User: The target is an HTH crp-type domain-containing protein from Gammaproteobacteria: MIRSLAALVRRLSGNIRTLALKNIYSRLIHLLESRAQQEGDHRVIHERLTHQLMADMIGASREMVSRIMSDLSKGGYIETSRESICIKRRLPSGW

The starting antibody Fv is: VH: QVQLVQSGAEVKKPGSSVKVSCKASGGTLFVYAIHWVRQAPGQGLEWMGIIMPLIDSTYYNQRFKGRVTITADESTSTAYMELSSLRSEDTAVYYCARIEPESYSDKVLGVWGQGTLVTVSS VL: DIVMTQTPLSLSVTPGQPASISCRSSQSLLDSGGYTDLHWYLQKPGQSPQLLIYEVSNRASGVPDRFSGSGSGTDFTLKISRVEAEDVGVYYCMQSLQAPATFGQGTKLEIK

A model of the two together, with the target as the first chain:
Amino acid sequence: MIRSLAALVRRLSGNIRTLALKNIYSRLIHLLESRAQQEGDHRVIHERLTHQLMADMIGASREMVSRIMSDLSKGGYIETSRESICIKRRLPSGW
Amino acid sequence: QVQLVQSGAEVKKPGSSVKVSCKASGGTLFVYAIHWVRQAPGQGLEWMGIIMPLIDSTYYNQRFKGRVTITADESTSTAYMELSSLRSEDTAVYYCARIEPESYSDKVLGVWGQGTLVTVSS
Amino acid sequence: DIVMTQTPLSLSVTPGQPASISCRSSQSLLDSGGYTDLHWYLQKPGQSPQLLIYEVSNRASGVPDRFSGSGSGTDFTLKISRVEAEDVGVYYCMQSLQAPATFGQGTKLEIK
Repeated sequence: MIRSLAALVRRLSGNIRTLALKNIYSRLIHLLESRAQQEGDHRVIHERLTHQLMADMIGASREMVSRIMSDLSKGGYIETSRESICIKRRLPSGW
Repeated sequence: QVQLVQSGAEVKKPGSSVKVSCKASGGTLFVYAIHWVRQAPGQGLEWMGIIMPLIDSTYYNQRFKGRVTITADESTSTAYMELSSLRSEDTAVYYCARIEPESYSDKVLGVWGQGTLVTVSS
Repeated sequence: DIVMTQTPLSLSVTPGQPASISCRSSQSLLDSGGYTDLHWYLQKPGQSPQLLIYEVSNRASGVPDRFSGSGSGTDFTLKISRVEAEDVGVYYCMQSLQAPATFGQGTKLEIK
């Protein structure tokens, strides 16, 4: 007999949140790749993509997008400026 | 300068499991992919698998038939490789490797750990 | 799986002379981004492998310019213009186009 339905719901809710974040990661990565243009050794997005605009485009919260963009920057995948996003390394995507 | 420090050598019996750790020192977040490669005594290099923590994706060499589990703990900057149902043929040095940050790809093994000898004997 | 074949498997070289190692893949290593996913590693005696060359011809940081890589498609070469004592070890090519990543058998370089 399941001892606590509440404990099961908490485990499943945690798993759903993790899956949702990874789904958002994939959609944001796809968005960035679709907007990037090859310029020499780099790929650059010349559009002004605010975190709120990106969030609206992929159906996510601005806070989730901000977290993902921070992770990508910390990992050296992107470098942002006021008017562009430079993709420094191939964005993570399955094999 | 990032260093990957692996757990110490282990002696295991056939049929048991081993879990090797790989800790990044120098503060690099496990945003980067981590590969695992092994080398049996006197033999070449054999790729075991990869974890890409950002997308929570893992890929395994199918020759291990589900005996390998690779995980990462972002909070401790530590990756783990667990090999189950050990056989004498699993006696090898096990390496972790982080990708090369100057490469465009997540598939170039730039920084290697020191290796962990796992000996499987009865 | 992509098979990587190295030749020779063993090489004995007089110091100061050139060395050349061949690596052949069972299929093209050109990826969809225009990169060729072929890399070279050196394992010196008693040490972990270290990256030498990535994506055919790019030297890793700290690798002397006497090391060079070339090739395309399925045929690749690592050259050492003047072998030094510190170059002793086993050289591996590796493809990263497809999982599982695969290595060549290794080429042991020794000094005569």

Where do they meet?

Model: Target W95 sits among heavy-chain W47, I50, Y59 and K107 and light-chain A99, numbering sequentially along each chain. The heavy-chain loops also cover target D71, K74 and G75 on a helix, and loop residues including Y77, R89, R90 and P92. All structures and binding effects here are computed predictions, not experimental findings.

User: True or false: heavy-chain L54→Y, Y59→M and K107→Y would boost affinity.

Model: False; predicted affinity falls sharply. Heavy-chain L54 lies against target Y25, D71, Y77 and P92, while the other two touch target W95. Tyrosine may crowd the first patch, and methionine lacks the old hydrogen-bonding hydroxyl, but no reliable pose emerges to check either idea.

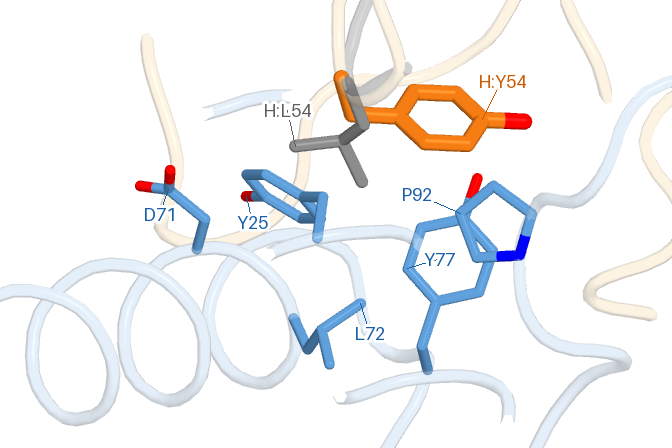
Heavy-chain L54→Y on the earlier pose, old side chain gray and new orange, with target Y25, D71, Y77 and P92 in blue. Only one of the repeated predictions is pictured each time, with dashes for its possible hydrogen bonds; only those that persist from model to model count as bonds in the text.

User: Claim: heavy-chain L54→W and I55→N with light-chain Q98→M make a better binder. Agree or disagree?

Model: Disagree; it is predicted to bind worse. Both original heavy-chain residues touch target P92, whereas light-chain Q98 only grazes target W95. The variant cannot be placed confidently, so a preference for aliphatic side chains here is only an inference.

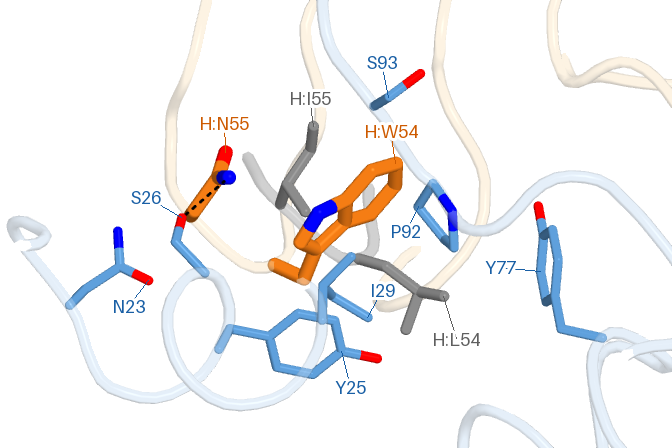
Heavy-chain L54→W and I55→N with target Y25, Y77, P92 and S93.

User: Do heavy-chain Y59→F, E100→D and S105→Y make this a weaker binder?

Model: Not weaker, just about equivalent in the predictions. Heavy-chain F59 keeps its ring against target W95 but loses the hydrogen bond, and heavy-chain D100 stays peripheral. New contacts, including heavy-chain Y105 against target R90, may compensate. The starting sequence remains the working design.

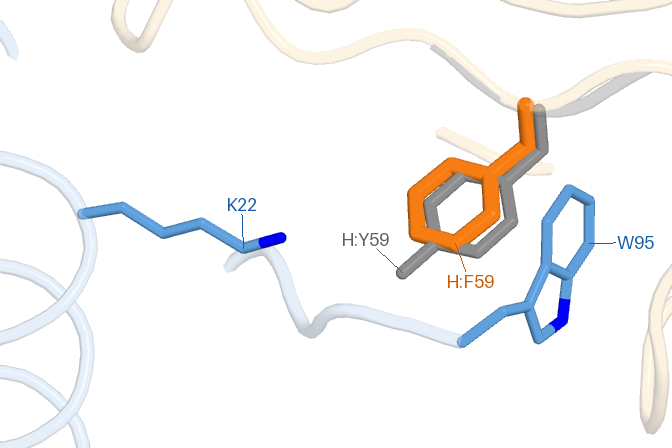
Heavy-chain Y59→F with target K22 and W95, the old binder overlaid on the new pose.

User: Do heavy-chain I50→V and E100→S weaken binding?

Model: No, they strengthen predicted binding, and both enter the working design. The smaller valine still touches target W95, and heavy-chain M52 now joins it. Serine, like the glutamate, only brushes target R89. The trimmed pocket may seat the tryptophan better, though neither mutation is tested alone.

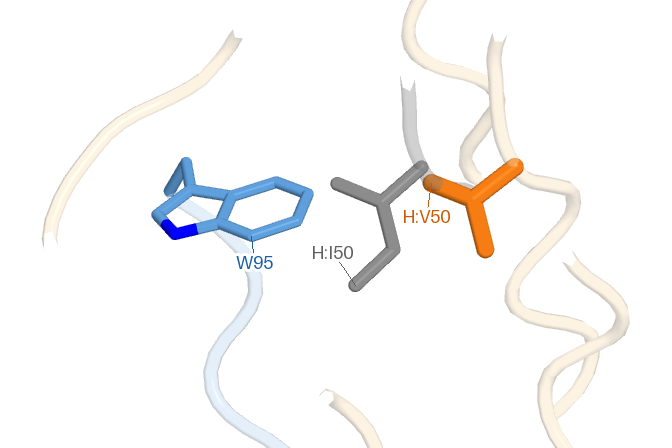
Heavy-chain I50→V beside target W95.

User: True or false: heavy-chain T28→Q, I55→W and Y104→D change binding very little.

Model: False; modelled binding deteriorates. Heavy-chain W55 spreads beyond target Y25 to I29, P92 and their neighbours, heavy-chain D104 keeps a backbone hydrogen bond to target R90, and the glutamine stays marginal. Contacts elsewhere with target R89, P92 and G94 disappear, so the added bulk may unsettle nearby packing.

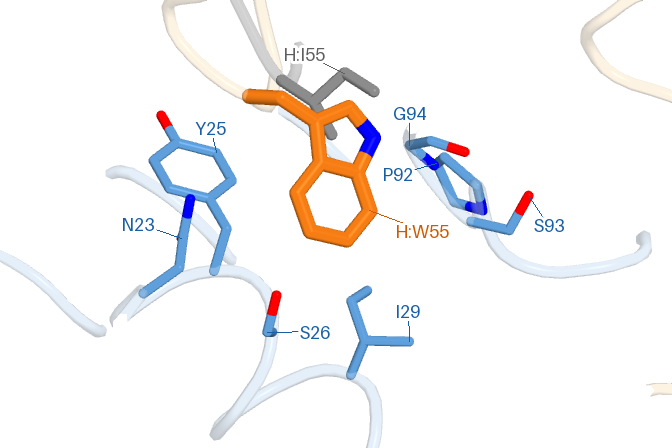
Heavy-chain I55→W with target Y25, S26, I29 and P92.

User: Is binding lower or higher after heavy-chain L109→K and light-chain G33→K?

Model: Lower, by prediction. Neither original residue has a steady target contact. Light-chain K33 gains a salt bridge to target E33, while heavy-chain K109 gains nothing. The pose shifts, separating heavy-chain M52 from target W95 and heavy-chain L54 from target P92, which may outweigh the gains.

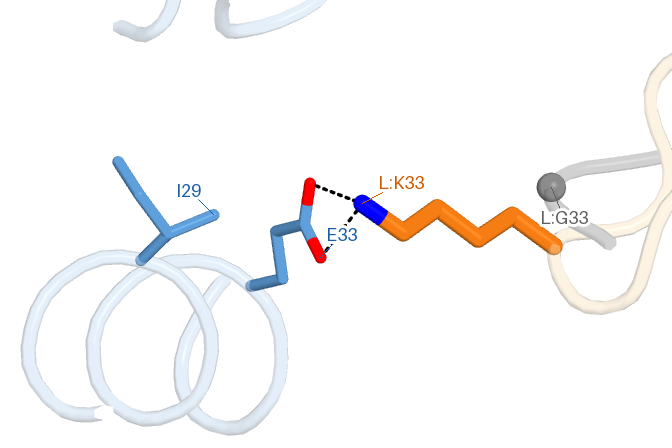
Light-chain G33→K with target I29 and E33.

User: True or false: heavy-chain I55→Y and P101→W with light-chain Y35→E would raise affinity.

Model: False; computed affinity drops steeply. In the working design, heavy-chain I55 meets target Y25, the heavy-chain P101 backbone hydrogen-bonds to target R89, and light-chain Y35 rests on target R90. The larger rings may not fit, but there is no dependable pose to show it.

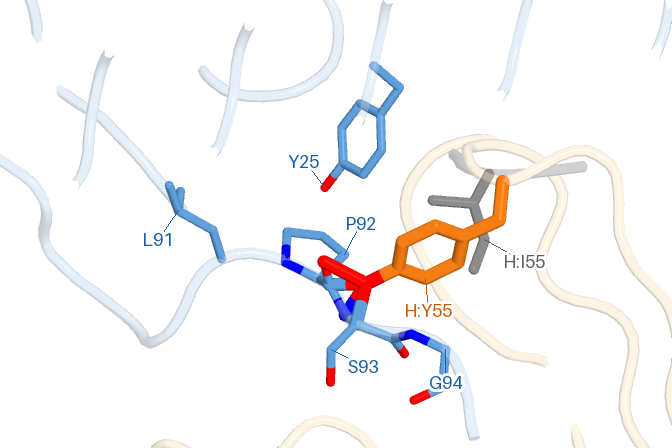
Heavy-chain I55→Y with target Y25, P92 and G94.

User: Claim: heavy-chain L29→F and F30→S with light-chain A99→P beat the working design. Agree or disagree?

Model: Disagree; predicted binding is about equal, so none is kept. Heavy-chain S30 gains a hydrogen bond to target D71, heavy-chain position 29 has no steady contact either way, and proline replaces alanine against target W95. Packing gains and losses elsewhere may cancel.

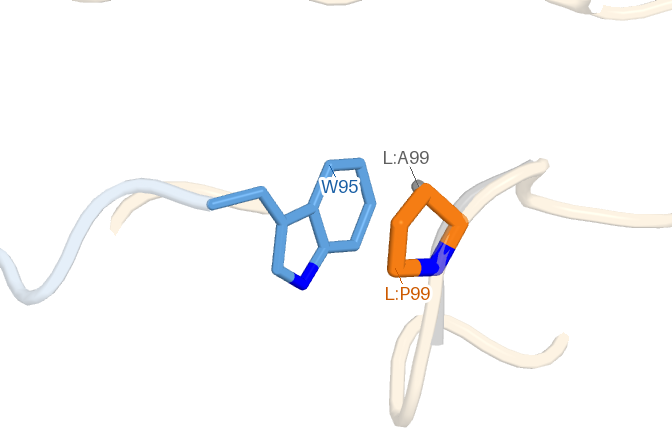
Light-chain A99→P beside target W95, the old binder overlaid on the new pose.

User: Would heavy-chain V50→L, M52→Y and S105→N make a weaker binder?

Model: Yes, a far weaker one is predicted. Heavy-chain V50 and M52 both touch target W95, while heavy-chain S105 hardly reaches target R90. Enlarging both pocket residues could crowd the tryptophan, although the variant's placement is too uncertain to tell.

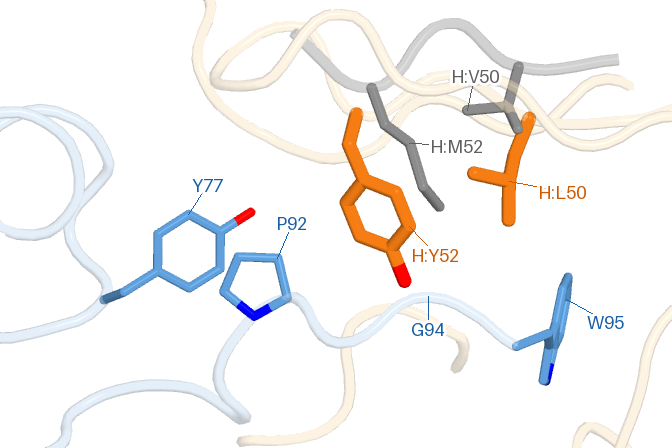
Heavy-chain V50→L and M52→Y with target Y77, P92, G94 and W95.

User: Do heavy-chain Y32→F and D106→N with light-chain S96→I weaken binding?

Model: Yes, severely, according to the model. Phenylalanine lacks the hydroxyl that heavy-chain Y32 offers the target G75 backbone. The other mutations alter residues touching target P92 and W95. Without a trustworthy pose, the loss cannot be assigned to any one.

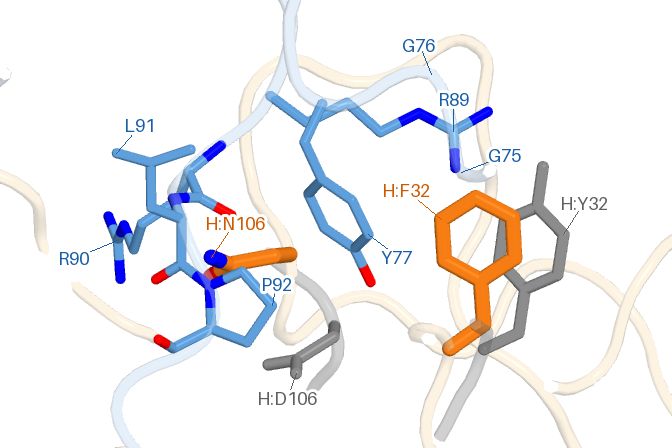
Heavy-chain Y32→F and D106→N on the earlier pose, with target G75, Y77 and P92.

User: True or false: heavy-chain V31→R with light-chain D31→E and Y35→E makes little difference.

Model: False; predicted binding worsens. Heavy-chain R31 turns packing against target D71 into a salt bridge, but brings positive charge near target K74. Light-chain E31 preserves a salt bridge to target R90, while light-chain E35 gives up the tyrosine's packing there. Repulsion and lost packing could both contribute.

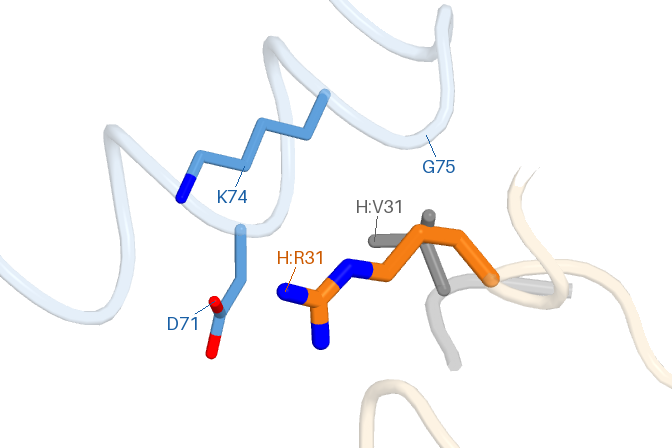
Heavy-chain V31→R with target D71, K74 and G75.

User: Is binding lower or higher after just heavy-chain F30→S and light-chain A99→P?

Model: Lower, in the model. This time the serine, like the phenylalanine, finds no steady partner, and proline keeps the contact with target W95. These contacts do not explain the decline.

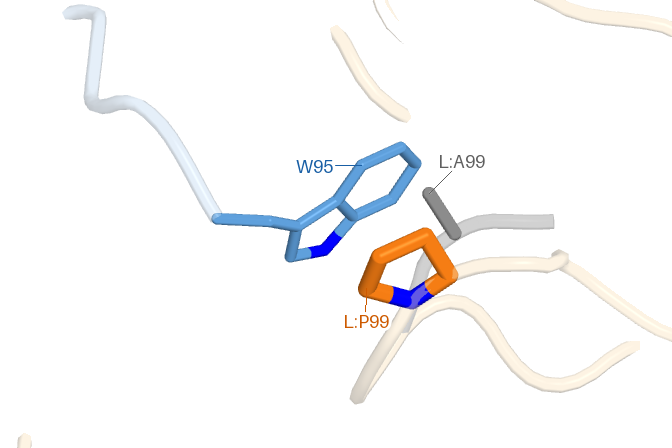
Light-chain A99→P beside target W95.

User: True or false: heavy-chain F30→S and L109→K with light-chain A99→P would boost affinity.

Model: True, predicted affinity goes up, and all three join the working design. The pose shifts: heavy-chain S30 hydrogen-bonds to target D71, heavy-chain V31 and Y32 trade packing on target G75 for Y77, and heavy-chain A33 joins light-chain P99 at target W95.

Only heavy-chain L109→K separates this variant from the previous one. It has no steady target contact, so it may act through loop positioning. Its benefit seems to depend on context, since it fares worse alongside light-chain G33→K.

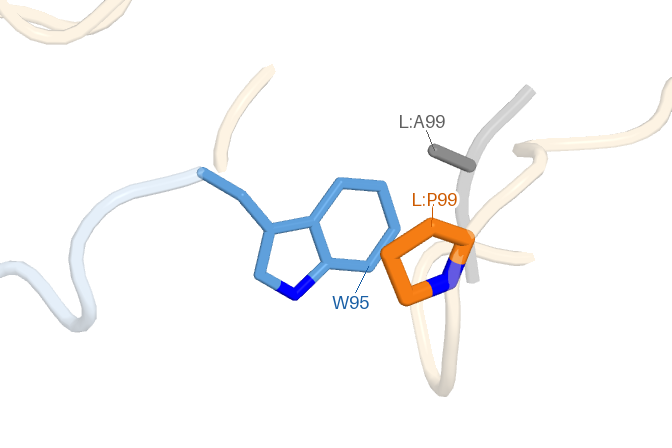
Light-chain A99→P with target W95.

User: Claim: heavy-chain D56→S and S57→R with light-chain S96→V improve on the working design. Agree or disagree?

Model: Disagree; expected binding is far worse. Heavy-chain S57 touches target K22 and hydrogen-bonds to the target G94 backbone, while light-chain S96 touches target W95. Removing an acid and adding arginine near that lysine may cause repulsion, but the new arrangement is unresolved.

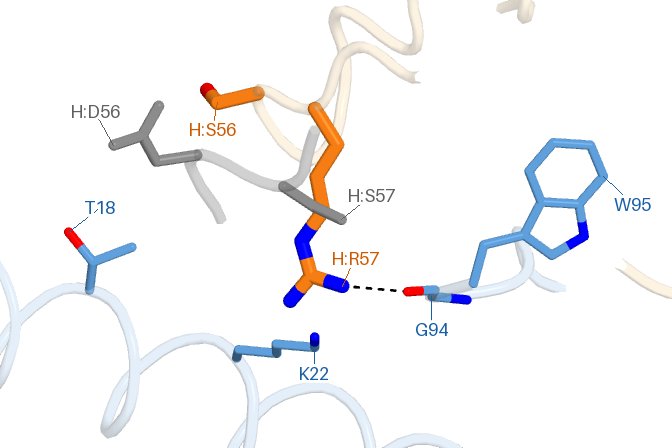
Heavy-chain D56→S and S57→R with target T18, K22, G94 and W95.

User: Do heavy-chain I55→L and light-chain P99→I make the binder weaker?

Model: Yes, much weaker by prediction. Heavy-chain I55 fits against target L21 and Y25, and light-chain P99 against target W95. Both replacements are hydrophobic, which suggests that shape or loop rigidity matters, though no convincing pose supports this.

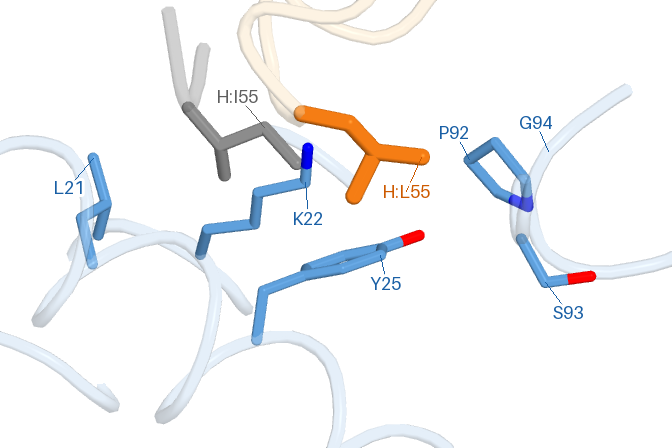
Heavy-chain I55→L with target L21, K22 and Y25.

User: Do heavy-chain L29→F and Y32→W with light-chain G33→K weaken binding?

Model: No, they strengthen modelled binding and are carried forward. Light-chain K33 forms a salt bridge with target E33. Neither new aromatic holds a steady contact, so the tyrosine's contacts with target G75 and Y77 vanish, but heavy-chain T28 and T58 gain hydrogen bonds to target K74 and K22. The same salt bridge appears in a losing variant, and no single mutation can take the credit.

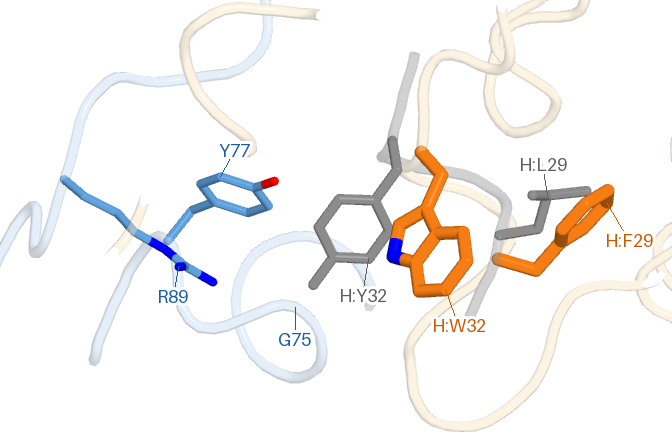
Heavy-chain Y32→W and L29→F with target G75, Y77 and R89.

User: Which design is best overall?

Model: This one, predicted to bind far better than the start, with a moderately confident interface. It carries heavy-chain L29→F, F30→S, Y32→W, I50→V, E100→S and L109→K, plus light-chain G33→K and A99→P: VH: QVQLVQSGAEVKKPGSSVKVSCKASGGTFSVWAIHWVRQAPGQGLEWMGVIMPLIDSTYYNQRFKGRVTITADESTSTAYMELSSLRSEDTAVYYCARISPESYSDKVKGVWGQGTLVTVSS VL: DIVMTQTPLSLSVTPGQPASISCRSSQSLLDSKGYTDLHWYLQKPGQSPQLLIYEVSNRASGVPDRFSGSGSGTDFTLKISRVEAEDVGVYYCMQSLQPPATFGQGTKLEIK

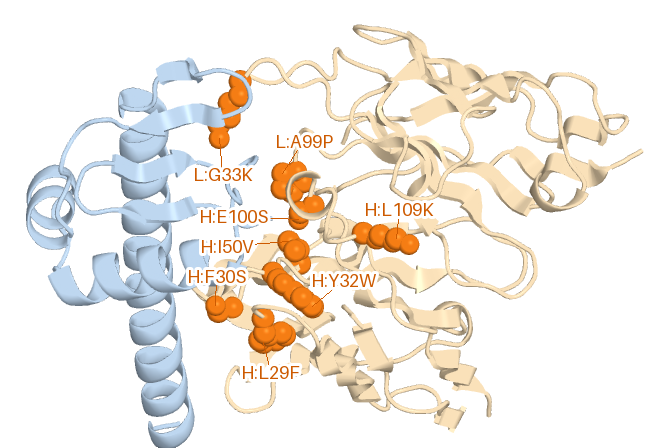
The final complex, target pale blue and binder pale orange, with mutated side chains as orange spheres.

User: What does this target want from a binder?

Model: The predictions favor a pocket for target W95 that combines compact residues (heavy-chain A33 and V50, light-chain P99) with aromatic ones (heavy-chain H35, W47 and Y59). They favor aliphatic packing beside it, with heavy-chain V31 and L54 near target D71, and heavy-chain I55 against target L21 and Y25.

Polar partners complete the modelled interface: light-chain D31, D37 and E55 pair with target R90, which also rests on light-chain Y35; light-chain K33 pairs with target E33; and heavy-chain S30 hydrogen-bonds to target D71.

The predictions disfavor variants with large rings at heavy-chain 52, 54 or 55, or arginine near target K22 or K74. These lessons come from grouped mutations, so judge combinations as a whole: an added contact alone does not ensure better predicted binding.